The binder in this run covers a mixed surface on a putative 3-methyladenine DNA glycosylase from Chloroflexota. A largely hydrophobic patch, rich in proline, leucine and tryptophan, lies beside loops carrying acidic side chains. The binder, a 63-residue minibinder, meets this surface with its first and third helices. All structures and binding outcomes described here are computed by a model, not measured.

Target sequence: MKKLDRNFFDRPTLTVSRELLGKKIVKIENDGSYYSGIINEVEAYIGETDKACHARVGLTERTKTLYDEAGTLYIYLIYGMYWMLNIVTESKGFPAAILIRSIIPTHGIDMMINNRHQSIAQLTNGPAKFTKAFNIDKSWNGYNICSKTSKIFVTSDTSVNKFLTKYNPRKGINNTPEPWRSLAWNISYHST

Starting binder sequence: MTFGDELMDLYIKYQDKEDDKEFQKYFDKILKKHGKSGKFWKPPLVFFLNYRRYQVKRLRRRR

Predicted starting complex, target first:
């Protein structure tokens, strides 16, 4: 498996978002067992001017990770119980990231079932479902997925040969003012 | 095609080009086609114009 490096993520966020579709995200446990899944839905959050981005308030202790090097994980708690995993994009000092919203499980499904206690169809079809299935929490916040020894990474492998990309409004941002709420920065692929 | 699909296809087509007038022309056509107010959607237009320019400059610095 070939890991995507920092140069992949240090590119325009909308470009990286589109190119992440069909790639595998992988997590390796200490015993050598691993989880993997094909990324099929992401959301882009770009800059201090994006009224839906946490960076809209500027640099703070919470948002500082968004300003870090491309390939850094930004993981935050929502609704008091759900972890959201974002991958930082673009140059250090420019706050942008991609939320992984959904994956199609490909390996480690029994471990995912142990972590979520749900049917295969319901394991990873939501951002909190994904992080729970992969046993990912706040301890991974600030983690560099591009390091040589990284245990969480995205591979260059793709198992999707043909798909239709769809652009929709981002989900769960009802308090974001228009027209930013309606920007089509939820990016997914759809079988034809 | 949805409004989101058309808008993003336009951005992708122009993402490495400095043709602001042409981008804005087609952005306005997409708004009109989908019944969107040009005045209401001006902040995203400004974002896209600035973001395209930022990305072109950034790519030049990495050469």
């Amino acid at each position: 498996m070939k890991k995507l490096d920092r140069n992949f993520f240090d590119r325009p966020t909308l470009t990286v978002s589109r190119e992440l579709l069909g790639k595998k995200i992988v997590k390796i446990e200490n015993d050598g067992s691993y989880y993997s899944g094909i990324i099929n839905e992401v959301e882009a959050y770009i800059g201090e001017t994006d009224k839906a981005c946490h960076a809209r308030v500027g640099l703070t202790e919470r948002t500082k990770t968004l300003y870090d090097e491309a390939g850094t994980l930004y993981i935050y708690l929502i609704y008091g119980m759900y972890w959201m995993l974002n991958i930082v994009t673009e140059s250090k000092g420019f706050p942008a990231a991609i939320l992984i919203r959904s994956i199609i499980p490909t390996h480690g499904i029994d471990m995912m079932i142990n972590n979520r206690h749900q049917s295969i169809a319901q394991l990873t079809n939501g951002p909190a479902k994904f992080t729970k299935a992969f046993n990912i929490d706040k301890s991974w916040n600030g983690y560099n997925i591009c390091s040589k020894t990284s245990k969480i990474f995205v591979t260059s492998d793709t198992s999707v040969n043909k798909f239709l990309t769809k652009y929709n409004p981002r989900k769960g941002i009802n308090n974001t003012p228009e027209p930013w709420r309606s920007l089509a920065w939820n990016i997914s692929y759809h079988s034809t | 095609m949805t409004f989101g699909d058309e808008l993003m296809d336009l951005y992708i087509k122009y993402q490495d080009k400095e043709d602001d007038k042409e981008f804005q022309k087609y952005f306005d056509k997409i708004l009109k086609k989908h019944g969107k107010s040009g005045k209401f959607w001006k902040p995203p237009l400004v974002f896209f114009l600035n973001y395209r320019r930022y990305q072109v400059k950034r790519l030049r610095r990495r050469r």

Each step makes substitutions in the binder and compares the variant with the reference, the best design so far. Substitutions come in pairs, so an outcome belongs to both, and explanations are inferences.

## Step 1: Positions 43 and 54

What do Pro43→Arg and Tyr54→Leu, both in helix 3, do to the starting design?

Prediction: The variant ranks far worse. Pro43 only grazes target Trp180 in the reference, while Tyr54 rests on target Phe94. Losing that aromatic pairing or adding charge beside the hydrophobic patch could be costly, but the variant cannot be placed reliably enough to tell.

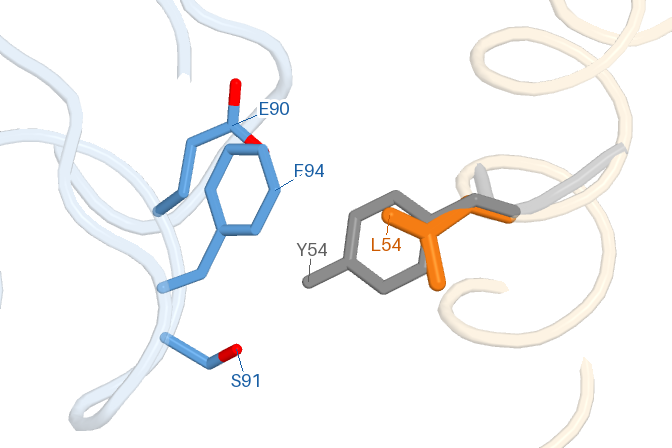
Tyr54→Leu near target Glu90, Ser91 and Phe94, with the old side chain gray, the new one orange and target residues blue. Only one of the repeated predictions is pictured each time, with dashes for its possible hydrogen bonds; the text goes by what most predictions agree on, which may be fewer bonds.

## Step 2: Positions 8 and 43

How does the design fare with Met8→Phe and Pro43→Asn?

Prediction: It ranks much worse. In helix 1, Phe8 keeps methionine's contacts with target Leu14 and Tyr167 and adds Ile187. However, binder Asp5 loses its hydrogen bond to the Tyr167 backbone, and Asn43 finds no lasting partner. These changes hardly explain so large a drop; proline may matter for the binder's own shape.

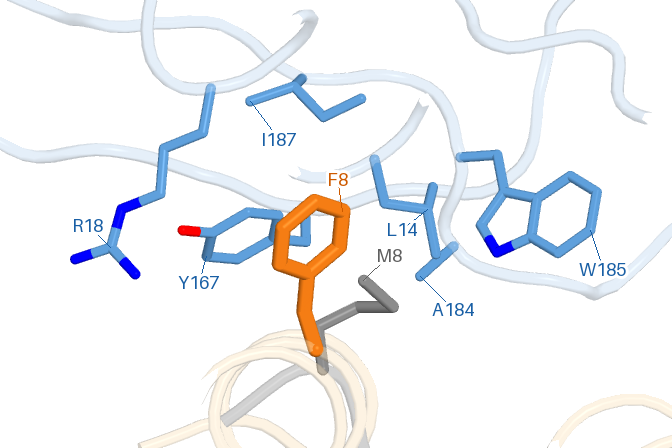
Met8→Phe among target Leu14, Tyr167, Trp185 and Ile187.

## Step 3: Positions 8 and 43

What if the same positions take Met8→Thr and Pro43→Ile?

Prediction: The pair is expected to destabilize the complex severely, and no dependable binding mode emerges. Threonine may be too short to span target Leu14 and Tyr167 as methionine does, though the loss of Pro43 could equally be responsible.

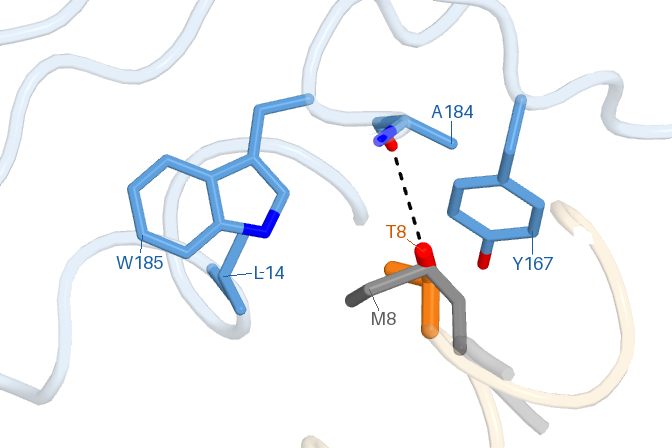
Met8→Thr near target Leu14, Tyr167 and Trp185.

## Step 4: Positions 48 and 55

What follows from Phe48→Tyr and Gln55→Glu in helix 3?

Prediction: This variant ranks far below the reference, and its placement is uncertain. Phe48 lies against target Leu183 and Trp185, where a hydroxyl may be hard to bury. Gln55 hydrogen-bonds to target Glu90, which would probably repel a glutamate.

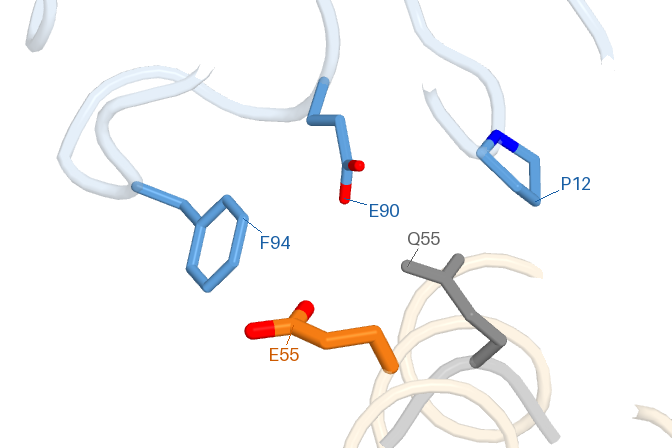
Gln55→Glu, laid onto the reference pose, near target Pro12, Glu90 and Phe94.

## Step 5: Positions 47 and 54

How do Phe47→Val and Tyr54→Phe compare with the reference?

Prediction: They rank worse. Phe47 reaches target Ile46, Trp180 and Trp185, but the smaller valine holds none of them. Phe54 slips off target Phe94 although it keeps a ring. The binder shifts, suggesting that the original side chains help seat helix 3.

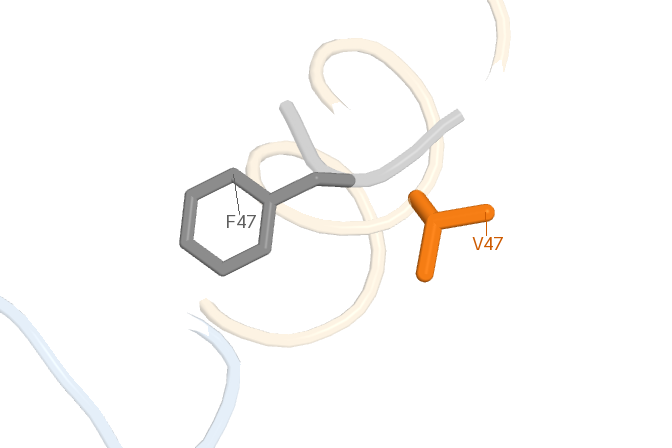
Phe47→Val, with the old binder laid onto the new pose and no target residue close enough to draw.

## Step 6: Positions 40 and 48

What is the effect of Phe40→Trp with Phe48→Tyr?

Prediction: The complex is predicted to be strongly destabilized, with no trustworthy pose. Phe40 sits against target Glu178 and Pro179, where tryptophan might be too bulky. Tyr48 is shared with step 4, which casts suspicion on its hydroxyl without isolating it.

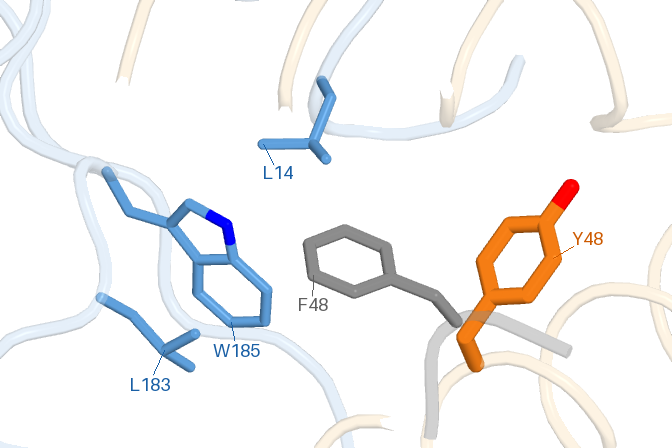
Phe48→Tyr beside target Leu14, Leu183 and Trp185.

## Step 7: Positions 54 and 58

Where do Tyr54→Leu and Arg58→Ile leave the design?

Prediction: It ranks far worse. Arg58, late in helix 3, forms a salt bridge with target Asp10 and hydrogen-bonds to its backbone and to Ser91. Isoleucine can make none of these bonds and merely brushes Ser91. Leu54 also loses target Phe94, leaving this stretch with little apparent grip.

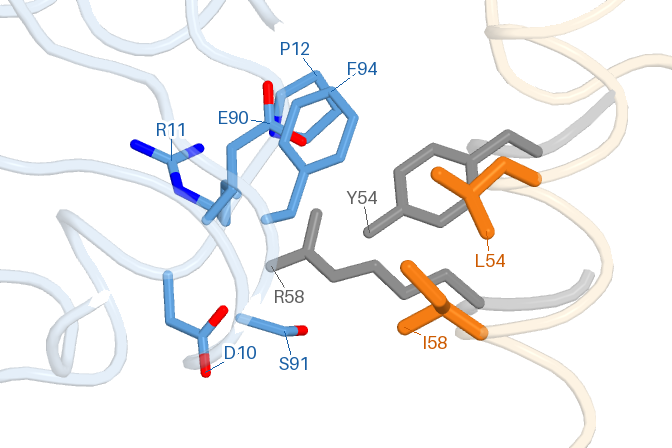
Arg58→Ile and Tyr54→Leu near target Asp10, Glu90, Ser91 and Phe94.

## Step 8: Positions 55 and 58

What happens with Gln55→Leu and Arg58→Gln?

Prediction: The substitutions are predicted to destabilize the complex. Leu55 still touches target Pro12 but cannot hydrogen-bond to Glu90. Gln58 keeps the bond to target Ser91 and lets go of Asp10. Both acidic residues lose a partner, a plausible cost.

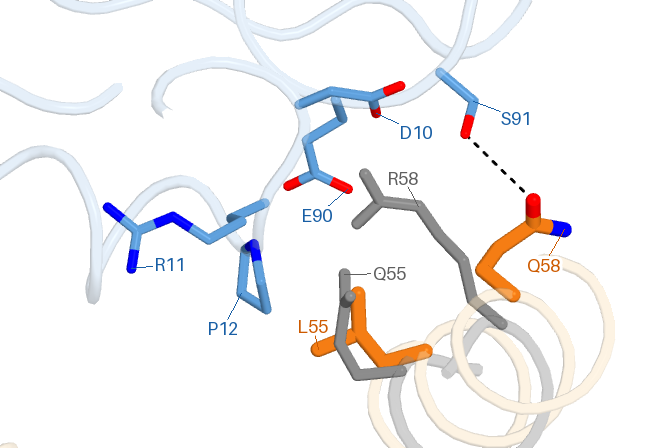
Arg58→Gln and Gln55→Leu near target Asp10, Pro12, Glu90 and Ser91.

## Step 9: Positions 55 and 58

And with Gln55→Ser and Arg58→Lys?

Prediction: This pair also ranks worse. Lysine preserves the salt bridge to target Asp10 and the bond to Ser91, though not the backbone hydrogen bond. Serine stays on target Pro12 but seems too short for Glu90. Keeping the charge at position 58 does not suffice here.

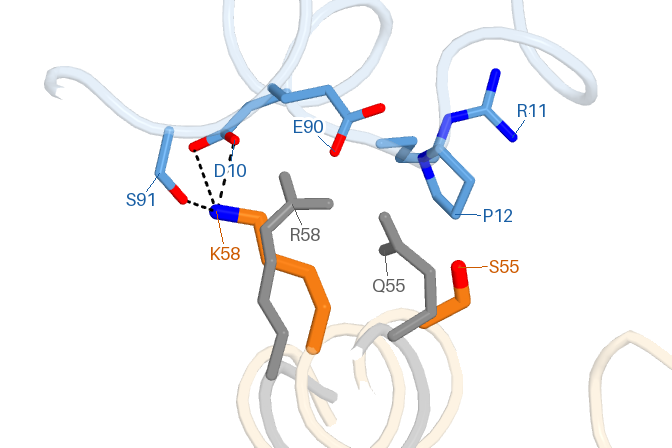
Arg58→Lys and Gln55→Ser near target Asp10, Pro12, Glu90 and Ser91.

## Step 10: Positions 51 and 58

How does the complex respond to Tyr51→His and Arg58→Tyr?

Prediction: A large destabilization is expected, and the model settles on no reliable arrangement. Tyr51, midway along helix 3, contacts target Ile46 and Phe94 and hydrogen-bonds to Glu90 and the Thr13 backbone. The shorter histidine may not manage both roles. Tyr58 also removes the charge facing target Asp10.

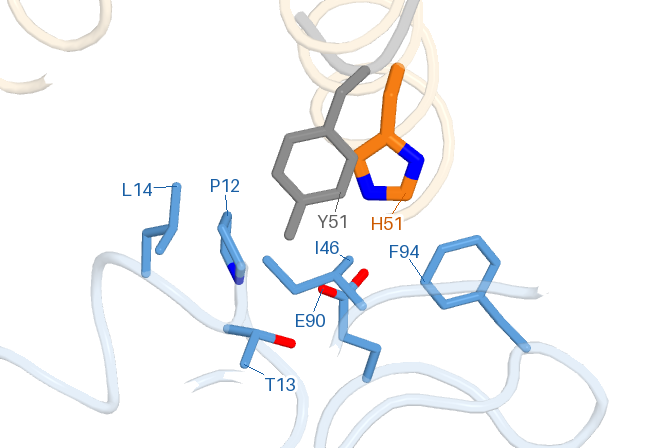
Tyr51→His, laid onto the reference pose, near target Thr13, Ile46, Glu90 and Phe94.

## Step 11: Positions 5 and 55

What comes of Asp5→Gln in helix 1 and Gln55→Arg in helix 3?

Prediction: The variant ranks better and becomes the reference. Arg55 keeps the contact with target Pro12 and turns the hydrogen bond to Glu90 into a salt bridge. Gln5 rests against target Tyr167 instead of bonding to its backbone. Elsewhere, binder Asp9 pairs with target Arg18, while binder Tyr51 and Arg62 lose hydrogen bonds to the target's backbone. Charge pairing at Glu90 is a plausible contributor.

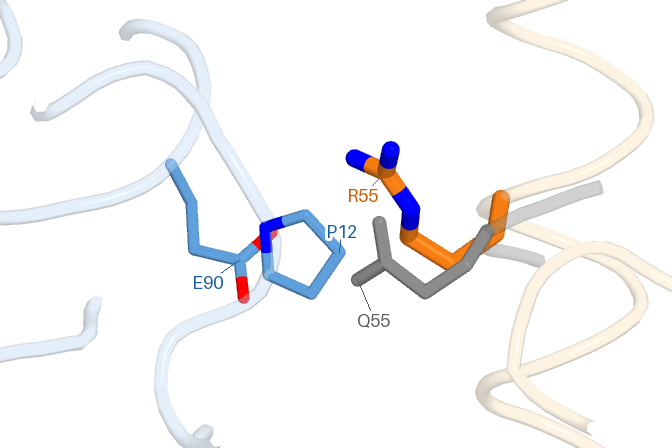
Gln55→Arg beside target Pro12 and Glu90.

## Step 12: Positions 11 and 41

How do Tyr11→Ile and Trp41→Tyr affect the new reference?

Prediction: They rank worse. In helix 1, Ile11 retains target Leu14 but loses Trp185. In helix 3, Trp41 covers target Pro179, Ser182 and Leu183, whereas tyrosine reaches only Pro179. The smaller ring probably leaves too much of this patch uncovered.

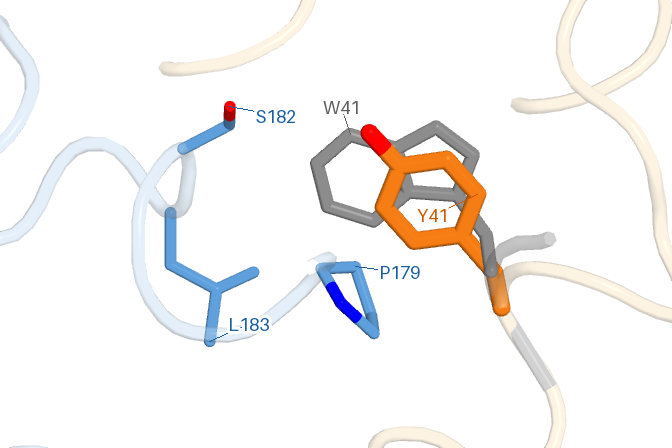
Trp41→Tyr beside target Pro179, Ser182 and Leu183.

## Step 13: Positions 11 and 15

What about Tyr11→Gln and Gln15→His in helix 1?

Prediction: The design ranks much worse. Gln11 stays on target Leu14 and trades packing against Trp185 for a hydrogen bond. His15 keeps target Pro12 but loses glutamine's bond to Thr15. The binder moves, pulling its Pro43 and Pro44 off target Pro179, so the damage appears to extend to helix 3.

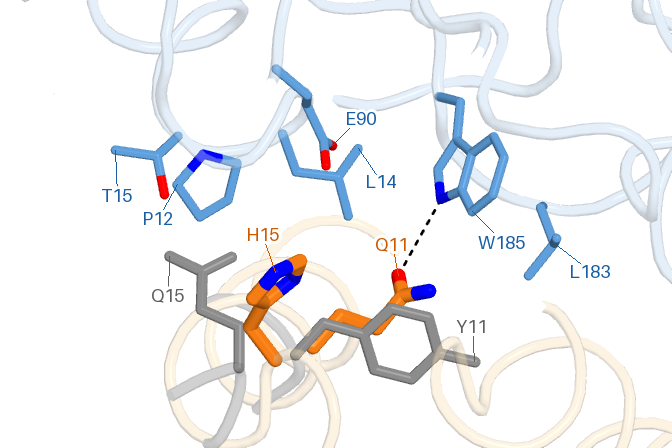
Tyr11→Gln and Gln15→His near target Pro12, Leu14, Thr15 and Trp185.

## Step 14: Positions 4 and 5

What do Gly4→Ala and Gln5→Glu do at the start of helix 1?

Prediction: The ranking is essentially unchanged, and the reference stays. Alanine, like glycine, only skims target Tyr167 and Ala184. Glutamate lies against Tyr167 much as glutamine does, suggesting that this edge tolerates a negative charge.

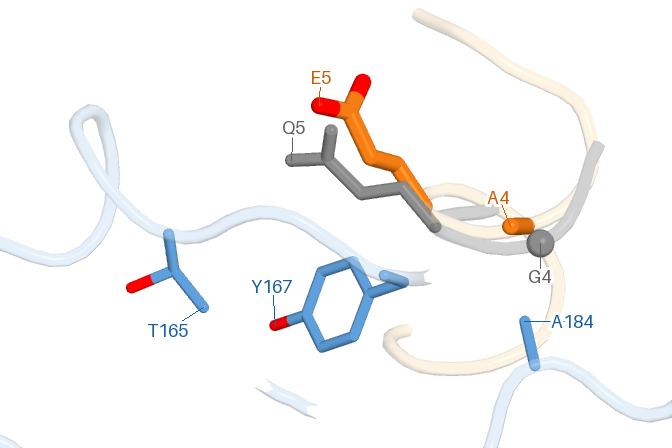
Gly4→Ala and Gln5→Glu near target Thr165, Tyr167 and Ala184.

## Step 15: Positions 44 and 58

What is the result of Pro44→Ile with Arg58→Tyr?

Prediction: The pair is predicted to stabilize the complex and is carried forward. Ile44 keeps proline's contacts with target Pro179 and Leu183 and adds Trp180, plausibly filling the hydrophobic patch more fully. In this reference, Arg58 only leans on target Ser91; tyrosine keeps that contact and hydrogen-bonds to Asp10. Tyr58 also appears in step 10, so the drop there may stem from His51 or the different background.

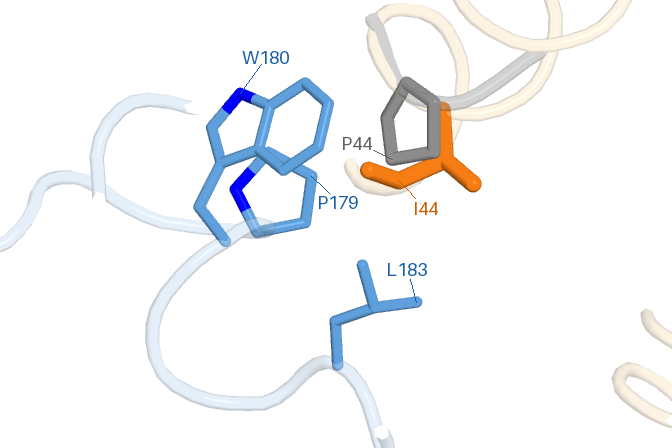
Pro44→Ile beside target Pro179, Trp180 and Leu183.

## Step 16: Positions 11 and 16

How do Tyr11→His and Asp16→Glu fare?

Prediction: They rank better, giving a new reference. Glu16, in the loop after helix 1, settles against target Pro12, which the shorter aspartate scarcely reaches. His11 largely gives up tyrosine's contact with target Leu14. The added reach may help, but the contacts do not clearly explain the gain.

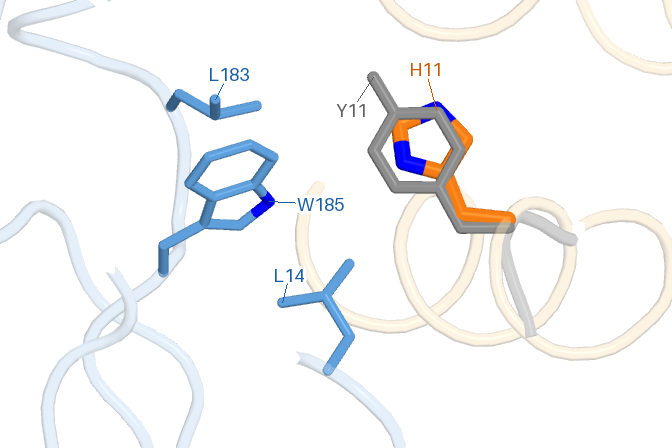
Tyr11→His near target Leu14, Leu183 and Trp185.

## Step 17: Positions 51 and 54

What do Tyr51→Glu and Tyr54→Asp do to helix 3?

Prediction: The variant ranks far worse and is set aside. In the reference, both tyrosines lie against target Phe94 and hydrogen-bond to Glu90, and Tyr54 also bonds to Ser91. Glu51 instead brings a negative charge close to Glu90, and Asp54 holds no stable contact. Repulsion and lost aromatic packing probably act together.

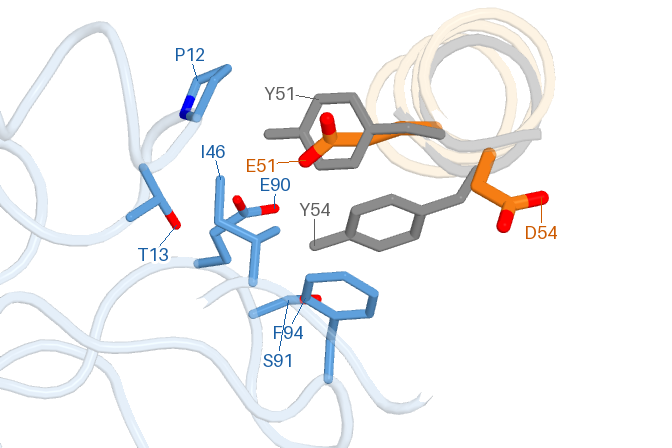
Tyr51→Glu and Tyr54→Asp near target Ile46, Glu90, Ser91 and Phe94.

## The resulting design

The best design comes from step 16 and carries Asp5→Gln, Tyr11→His, Asp16→Glu, Pro44→Ile, Gln55→Arg and Arg58→Tyr. It ranks far better than the start, and its interface is predicted with confidence.

Final binder sequence: MTFGQELMDLHIKYQEKEDDKEFQKYFDKILKKHGKSGKFWKPILVFFLNYRRYRVKYLRRRR

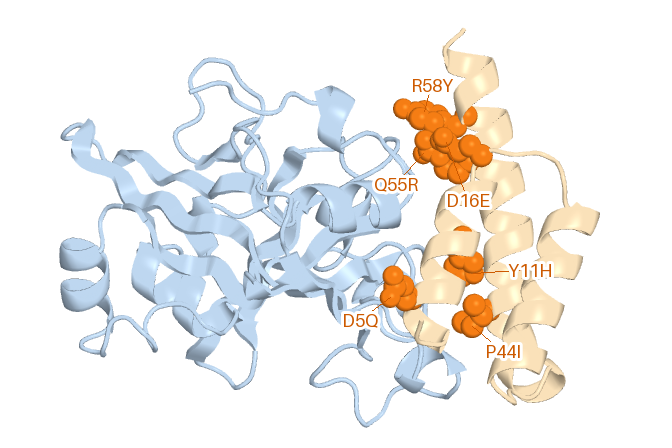
The final complex, with the target pale blue, the binder pale orange and side chains that differ from the start as orange spheres.

## What the target wants

Over the target's hydrophobic patch around Pro179, Trp180, Leu183 and Trp185, the predictions favor large nonpolar side chains from helix 3: Phe40, Trp41, Ile44 and Phe47. Around target Glu90, Ser91 and Asp10, they favor hydrogen-bond donors and positive charge: binder Tyr51 and Tyr54, which also cover target Phe94, together with Arg55, Tyr58 and Arg62.

In helix 1, the favored arrangement puts Met8 and Ile12 on target Leu14, Asp9 opposite target Arg18, and Gln15 within bonding distance of target Thr15. Binder position 5 accepts glutamine or glutamate.

The predictions argue against acidic side chains facing target Glu90, smaller residues at binder positions 41, 47, 51 and 54, and side chains at 55 that cannot bond to Glu90. Variants that replace binder Pro43 or put tyrosine at 48 all rank far worse, although no substitution is tested alone.